Researcher: An arginine on a target loop offers a positive charge beside an aspartate and an isoleucine. The target is a bacterial UspA domain-containing protein: MAEEKILLPYNFTGNDQKALNFVIRTFAPRKKEVEIILFNAFTQPPQIETTRSTVMQKLQSNINFVQQKIKEQEKDLKAAKEILIQSGFPEANIRIVFRPRSKDIASEIVDLAAGEGSTVIVLNRKPGRVSRFFIGSTFIKVVLGAADRTVCVAS

The starting minibinder has 65 residues: DDDDDEDFNLDEYAPELYYAVGMVDDYVNGDDDDFDEEEDDRFLFGIKAAQRLDRKRQRYLRRRQ

Co-folded model of the target and the binder:
């Protein structure tokens, strides 16, 4: 039985590598005793009625572009799993959850952690505007909603 | 579905449509480092708004045939 169940939401940014390195470094002595979920809840574009309108055809082209990016993001999750395997984490202990978002991202993270019994949530710090009063709402919502779980911020 | 075809204003249609499509274009062409939930929501809103406006335009054009 795994002693720790790690939920790692993936943002598909350069900061994801920092989160992977944090997990690898922090759990190095216990690699066989942890389970890891690589998670992303992607925004699915809706279906549209394609008309002969040039503008609507352009809209469909943009939707197709985003759908292709979603497929590439799934490949990026699989690559992250391979990095963990090559670092010594057992493949059977690494899961990918890649699904359409149905609620706000913080709720998706908190609800998945509760449903899977995750003990640790590892969040990425997004690069962005730095202000002493600016705190990303997703980080705050996850911290407030993750009672009885450890929340780590990799940076 | 929207039944207010009588309120359709052709002079306002193009700016409103370009604004809605612009939200979608901004998302597609945006910097990946800045993607967040609010940008996703604007993307979804832009798609729905553009489709609603296109339906109104198609109804207007059919009535003039």

How does it sit?

Modeller: Its second helix lies along target V55 to V66, and its third runs from target R101 across the T43 to E49 loop. All structures and outcomes here are computed, not measured.

Researcher: Does binder E37->D sacrifice predicted binding strength?

Modeller: No, predicted strength improves, making this the current lead. The shorter acid keeps the salt bridge to target R101 and the hydrogen bond to target I105's backbone. Binder D33 and F35 gain contacts, so the benefit may be indirect.

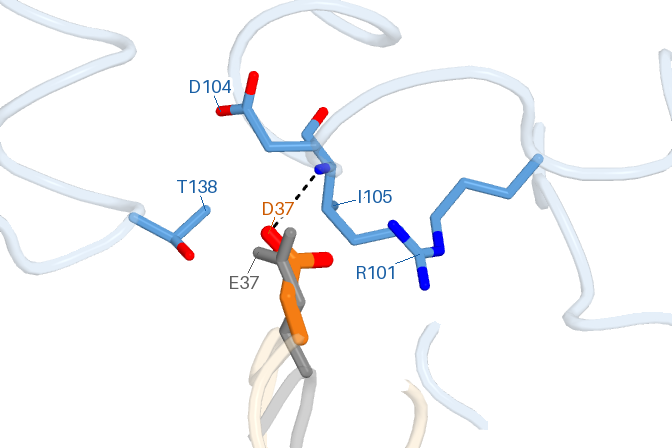
E37->D near target R101, D104 and I105, with the old side chain gray, the new orange and the target blue. Here and below, any dashes link polar atoms that lie close in one sampled model; the text follows the consensus of the predictions, so the two can differ.

Researcher: True or false: relative to the current lead, D37->Y would favor binding.

Modeller: False; it is predicted to disfavor binding. Tyrosine packs against target R101 and reaches target A41's backbone, but apparently cannot compensate for losing the salt bridge and I105 hydrogen bond. D37 stays.

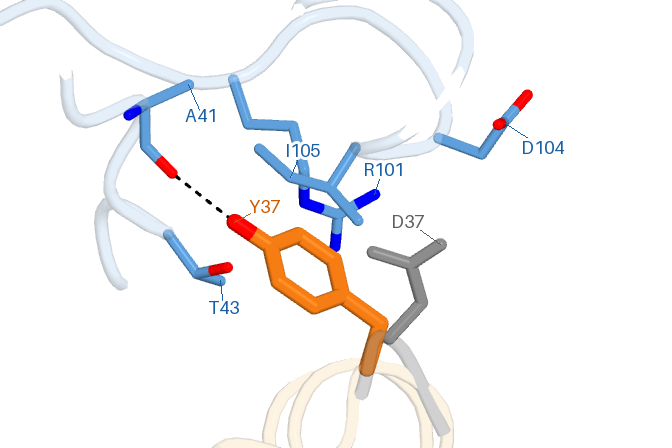
D37->Y near target A41, R101 and I105.

Researcher: Is F35->Q with D40->S and K48->R an upgrade?

Modeller: Yes, a predicted upgrade, and all three carry forward. S40 retains the hydrogen bond to target T43, R48 grazes target P46, and binder F43 gains packing on T43. Yet Q35 surrenders extensive aromatic packing, so the contacts don't readily explain the gain.

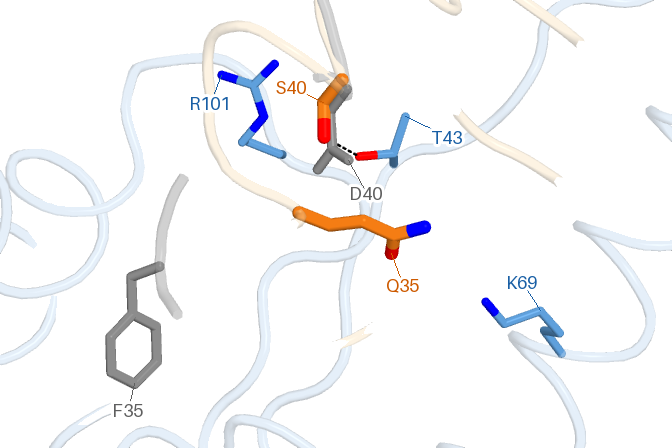
F35->Q and D40->S near target T43, K69 and R101, with the old binder overlaid on the new pose.

Researcher: Do R48->Y, A50->G and D54->G sacrifice strength?

Modeller: Yes, predicted strength falls sharply, and no reliable pose emerges. D54 rests against target M56 in the current lead, while the other two make only glancing contacts. Two flexible glycines may destabilize the third helix.

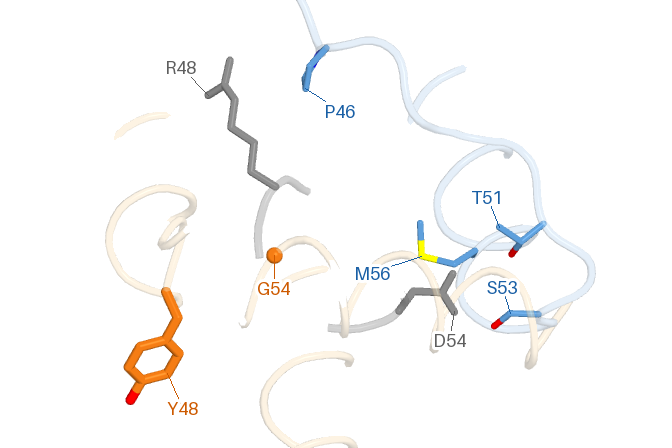
R48->Y and D54->G overlaid on the earlier pose, near target P46 and M56.

Researcher: True or false: L17->E would favor binding.

Modeller: False; it is predicted to disfavor binding strongly. Both side chains touch target V55, but glutamate brings a charge against a hydrophobic surface, probably shedding water without finding a partner.

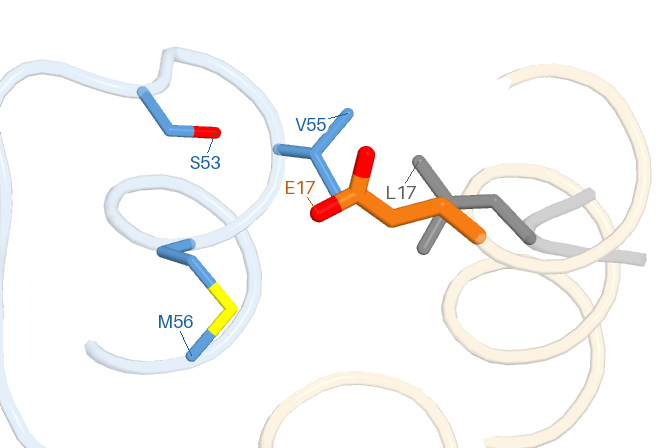
L17->E near target S53, V55 and M56.

Researcher: Is L44->F an upgrade?

Modeller: No, it's a predicted downgrade. The ring extends leucine's contact with target T43 to Q44 and P46, but binder I47 loses target L59. Its bulk may disturb the neighboring fit.

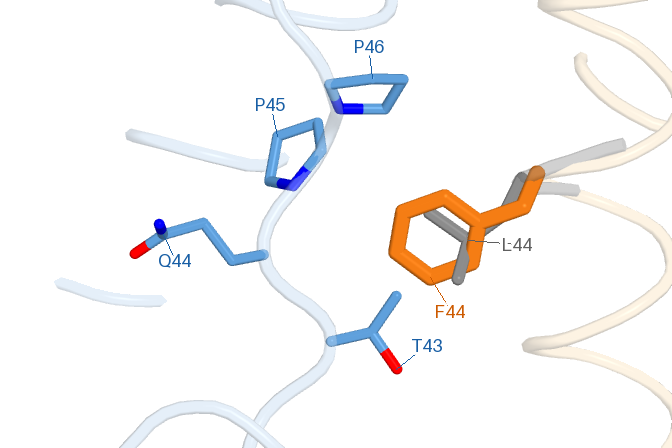
L44->F near target T43, Q44 and P46.

Researcher: Does I47->V sacrifice strength?

Modeller: No, predicted strength is preserved. Valine loses target L59 but keeps P46 and I63, which seems sufficient. The current lead stands.

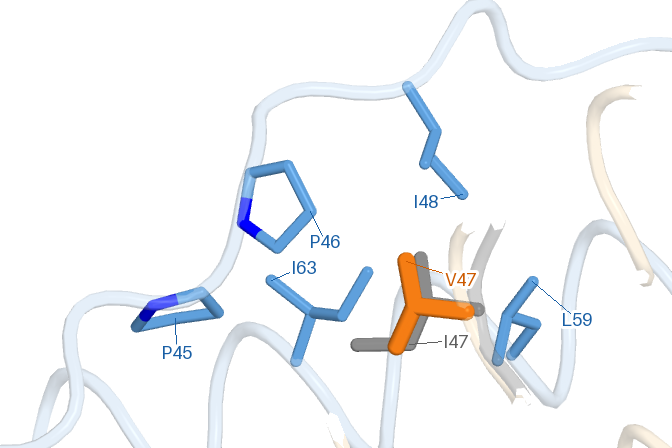
I47->V near target P46, L59 and I63.

Researcher: True or false: Y27->Q, Q51->F and D54->H would favor binding.

Modeller: False; binding is predicted to suffer greatly, with no dependable pose. In the current lead, Y27 covers target T43 and V66, Q51 hydrogen-bonds to target E49's backbone, and D54 meets target M56. Glutamine lacks tyrosine's ring and phenylalanine cannot make that bond, but no single substitution can be blamed.

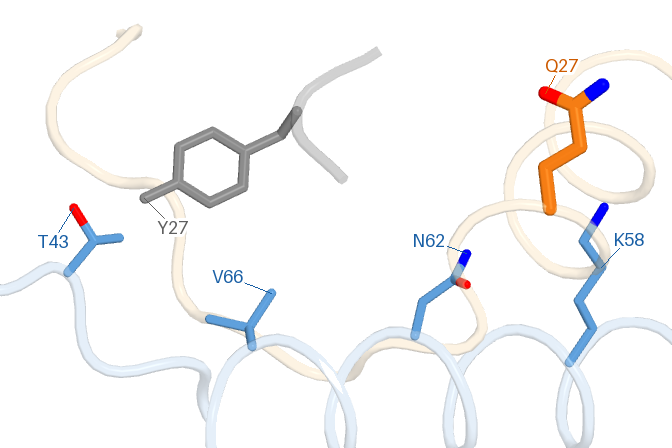
Y27->Q overlaid on the earlier pose, near target T43 and V66.

Researcher: Is L44->I with I47->V, A50->I and K56->A an upgrade?

Modeller: Yes, a predicted upgrade that becomes the current lead. I44 adds target P46 to its T43 contact, V47 touches target P46 and L59, and I50 settles against L59, which alanine only grazed. A56 stays off the interface. Binder Y27 and S40 gain hydrogen bonds to target T43 and R101 respectively. Branched hydrophobic side chains may fit well together here, though credit belongs to the set.

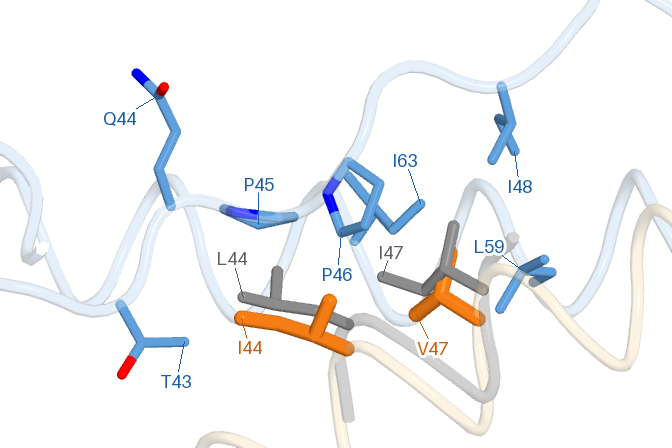
I47->V and L44->I near target T43, P46 and L59.

Researcher: Do D33->A, D34->P and D36->N sacrifice strength?

Modeller: Yes, the predicted loss is large, and the pose becomes uncertain. The design removes the acids pairing binder D34 with target R129 and binder D36 with target R132. Proline may also constrain the loop.

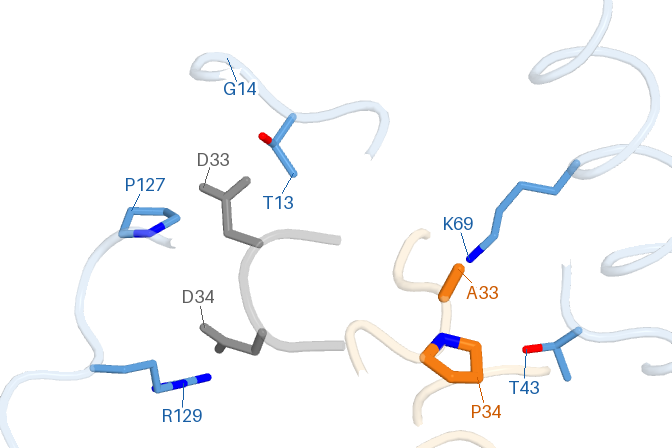
D34->P and D33->A overlaid on the earlier pose, near target T13 and R129.

Researcher: True or false: S40->P, D41->R and Q58->L would favor binding.

Modeller: False; they are predicted to disfavor it heavily, leaving no trustworthy pose. Proline lacks serine's hydroxyl for target T43 and R101, and arginine replaces an acid paired with R101, inviting repulsion. Either could matter; Q58 only skims target S53.

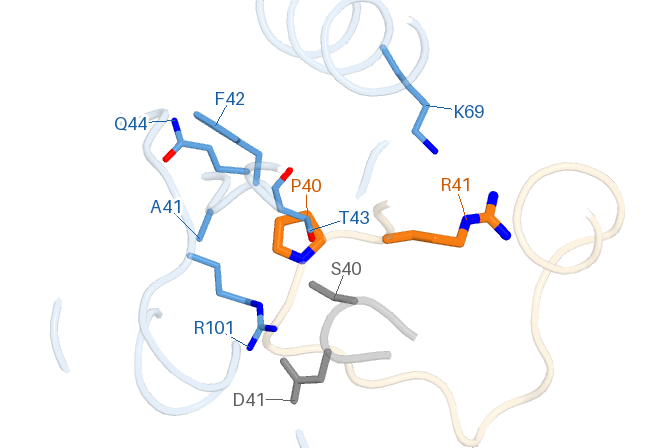
S40->P and D41->R overlaid on the earlier pose, near target T43 and R101.

Researcher: Is A14->R with V21->Q and R57->Y an upgrade?

Modeller: Yes, a predicted upgrade, and this design becomes the current lead. Of the three, only Q21 reaches the target, brushing V55. Binder D25 gains a salt bridge to target K58 and binder D54 gains packing on V55, while D36 loses target R132. The effect may be indirect.

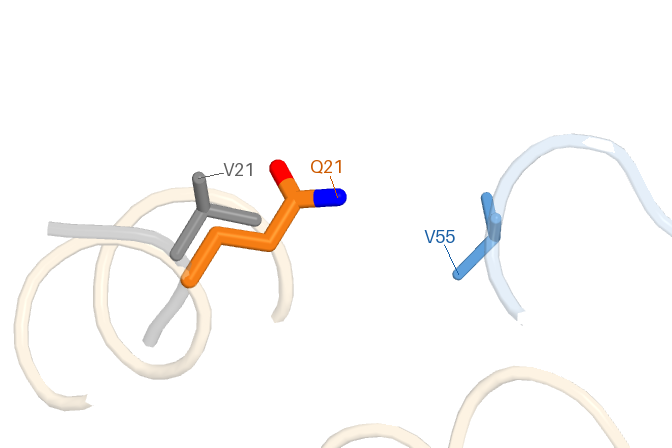
V21->Q near target V55.

Researcher: Do V28->F, D37->I and F43->N sacrifice strength?

Modeller: Yes, predicted strength drops steeply, with no credible pose. Valine's seat on target N62 and F65 must take a ring, the acid facing target R101 disappears, and so does the aromatic covering target T43, P45 and V66. Any could be responsible.

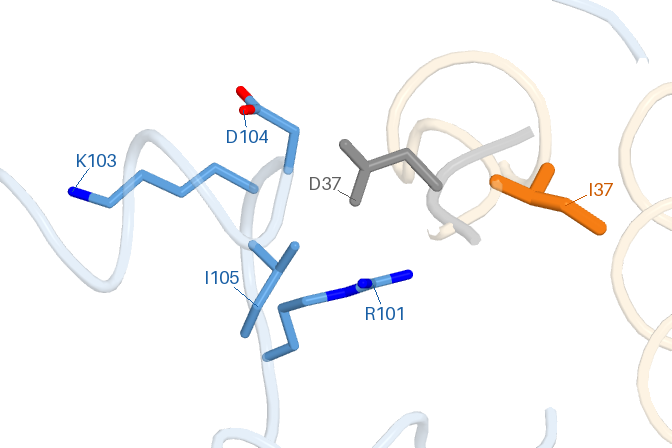
D37->I near target R101, D104 and I105.

Researcher: True or false: D33->F, D37->I, V47->I and D54->Q would favor binding.

Modeller: False; predicted binding is far weaker, and the binder cannot be placed reliably. Isoleucine at 47 served in earlier leads, and D33 is peripheral. Losing D37's bridge to target R101 is a plausible cause, as is disturbing D54's hydrogen bond to target S53.

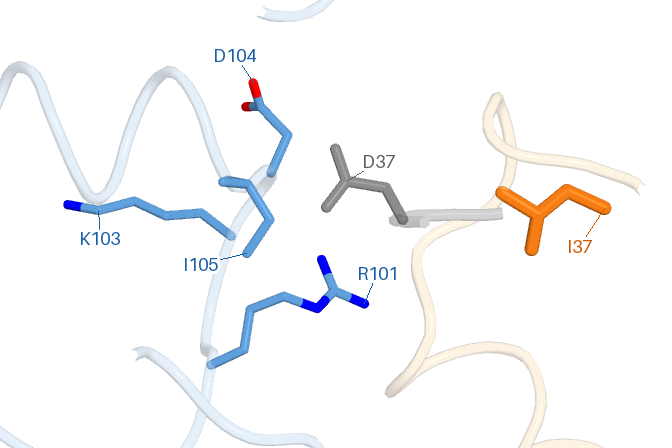
D37->I overlaid on the earlier pose, near target R101 and I105.

Researcher: Is D33->A with F45->W and A49->E an upgrade?

Modeller: No, it's a predicted sideways move, so the current lead stays. A33 rests on target T13, whereas aspartate grazed target K126 and R129. Positions 45 and 49 make no lasting contact either way.

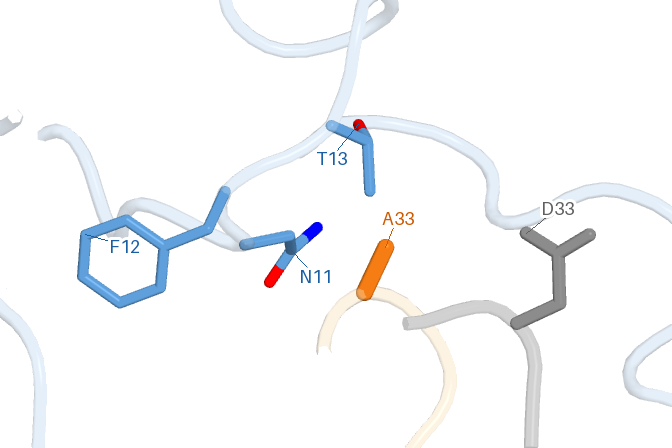
D33->A near target F12 and T13, with the old binder overlaid on the new pose.

Researcher: Do E6->A, M23->L, D33->A and D36->N sacrifice strength?

Modeller: No, predicted strength is preserved, and the current lead is kept. A33 and N36 only brush the target, and the others remain clear of it. This casts suspicion on D34->P in the earlier loop design, although that lead still had D36's salt bridge.

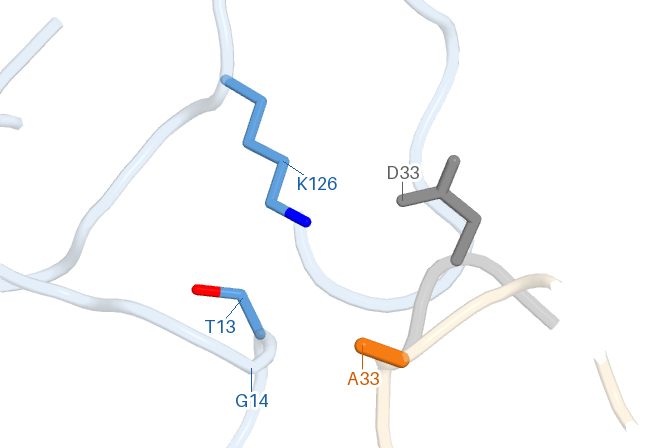
D33->A near target T13 and K126, with the old binder overlaid on the new pose.

Researcher: True or false: D32->T, Q35->W and I44->M would favor binding.

Modeller: False; predicted binding is essentially unaffected, so none is kept. Tryptophan trades a backbone hydrogen bond to target K126 for one to T138 and packs widely, including on target P9, I105 and L123. M44 adds target Q44, and position 32 stays marginal. The extra packing brings no evident net gain.

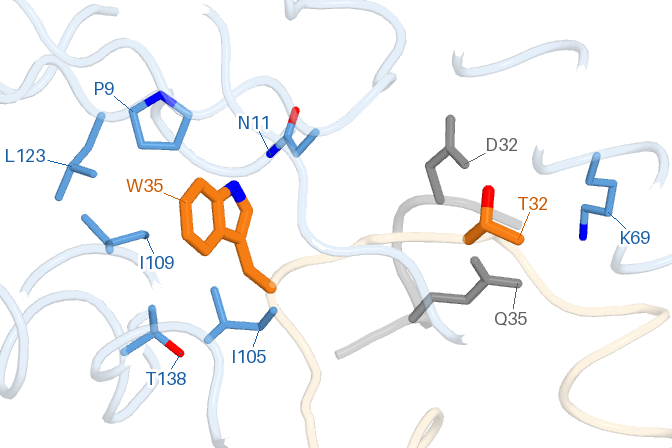
Q35->W and D32->T near target P9, K69, I105 and L123, with the old binder overlaid on the new pose.

Researcher: Is V28->E with D32->Y and D33->E an upgrade?

Modeller: No, it's a large predicted downgrade, and the pose shifts. Y32 meets target F12 and E33 bonds to target T43 and R101, but E28 loses target N62, and binder Q35, R48 and D54 lose contacts. A charge against target F65 may be costly, though the substitutions aren't separated.

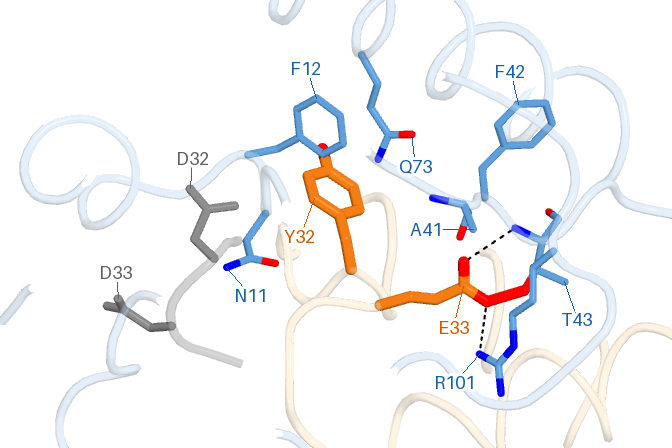
D33->E and D32->Y near target F12, T43 and R101, with the old binder overlaid on the new pose.

Researcher: Do D3->E, D33->G, R42->A and G46->A sacrifice strength?

Modeller: No, predicted strength is preserved, without displacing the current lead. G33 skims target N11 to T13 instead of K126 and R129, and the others make no persistent contact. Binder V28 gains a backbone hydrogen bond to target K69, to little apparent effect.

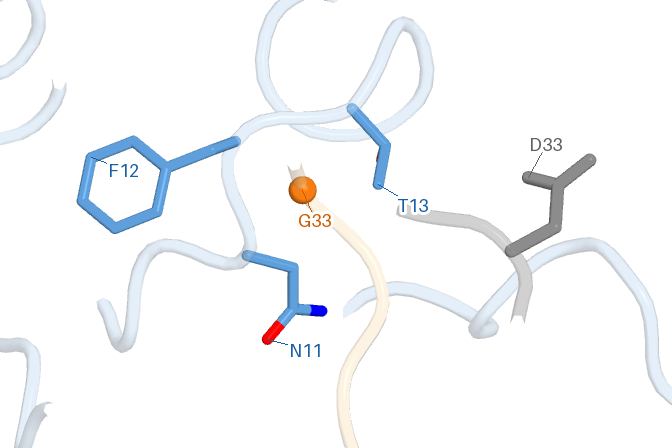
D33->G near target N11, F12 and T13, with the old binder overlaid on the new pose.

Researcher: Which design is best overall?

Modeller: The lead completed by A14->R, V21->Q and R57->Y, with a confidently modelled interface and far better predicted binding than the start: DDDDDEDFNLDEYRPELYYAQGMVDDYVNGDDDDQDDEESDRFIFGVRAIQRLDRAYQRYLRRRQ

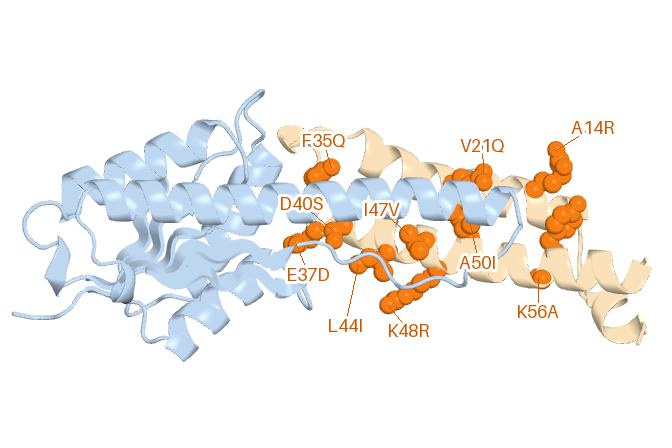
The final complex, with the target pale blue, the binder pale orange and side chains differing from the start as orange spheres.

Researcher: What does this target want from a binder?

Modeller: The predictions favor acids at binder 37 and 41 facing target R101, with aspartate preferred at 37 and serine alongside at 40. They favor hydrophobic L17 against target V55, and branched side chains at 44, 47 and 50 over target P46 and L59.

The best model also keeps binder V24 and V28 along the target helix, and aromatic Y27 and F43 over target T43 and V66. Binder D25 and R55 pair with target K58 and E49, while Q51 and D54 supply hydrogen bonds. These roles are not tested singly.

The predictions argue against an acid at 17, tyrosine at 37 and phenylalanine at 44. Less certainly, since the evidence comes from combined substitutions, they discourage charge at 28, arginine at 41, proline at 34 or 40, and glycines at 50 and 54.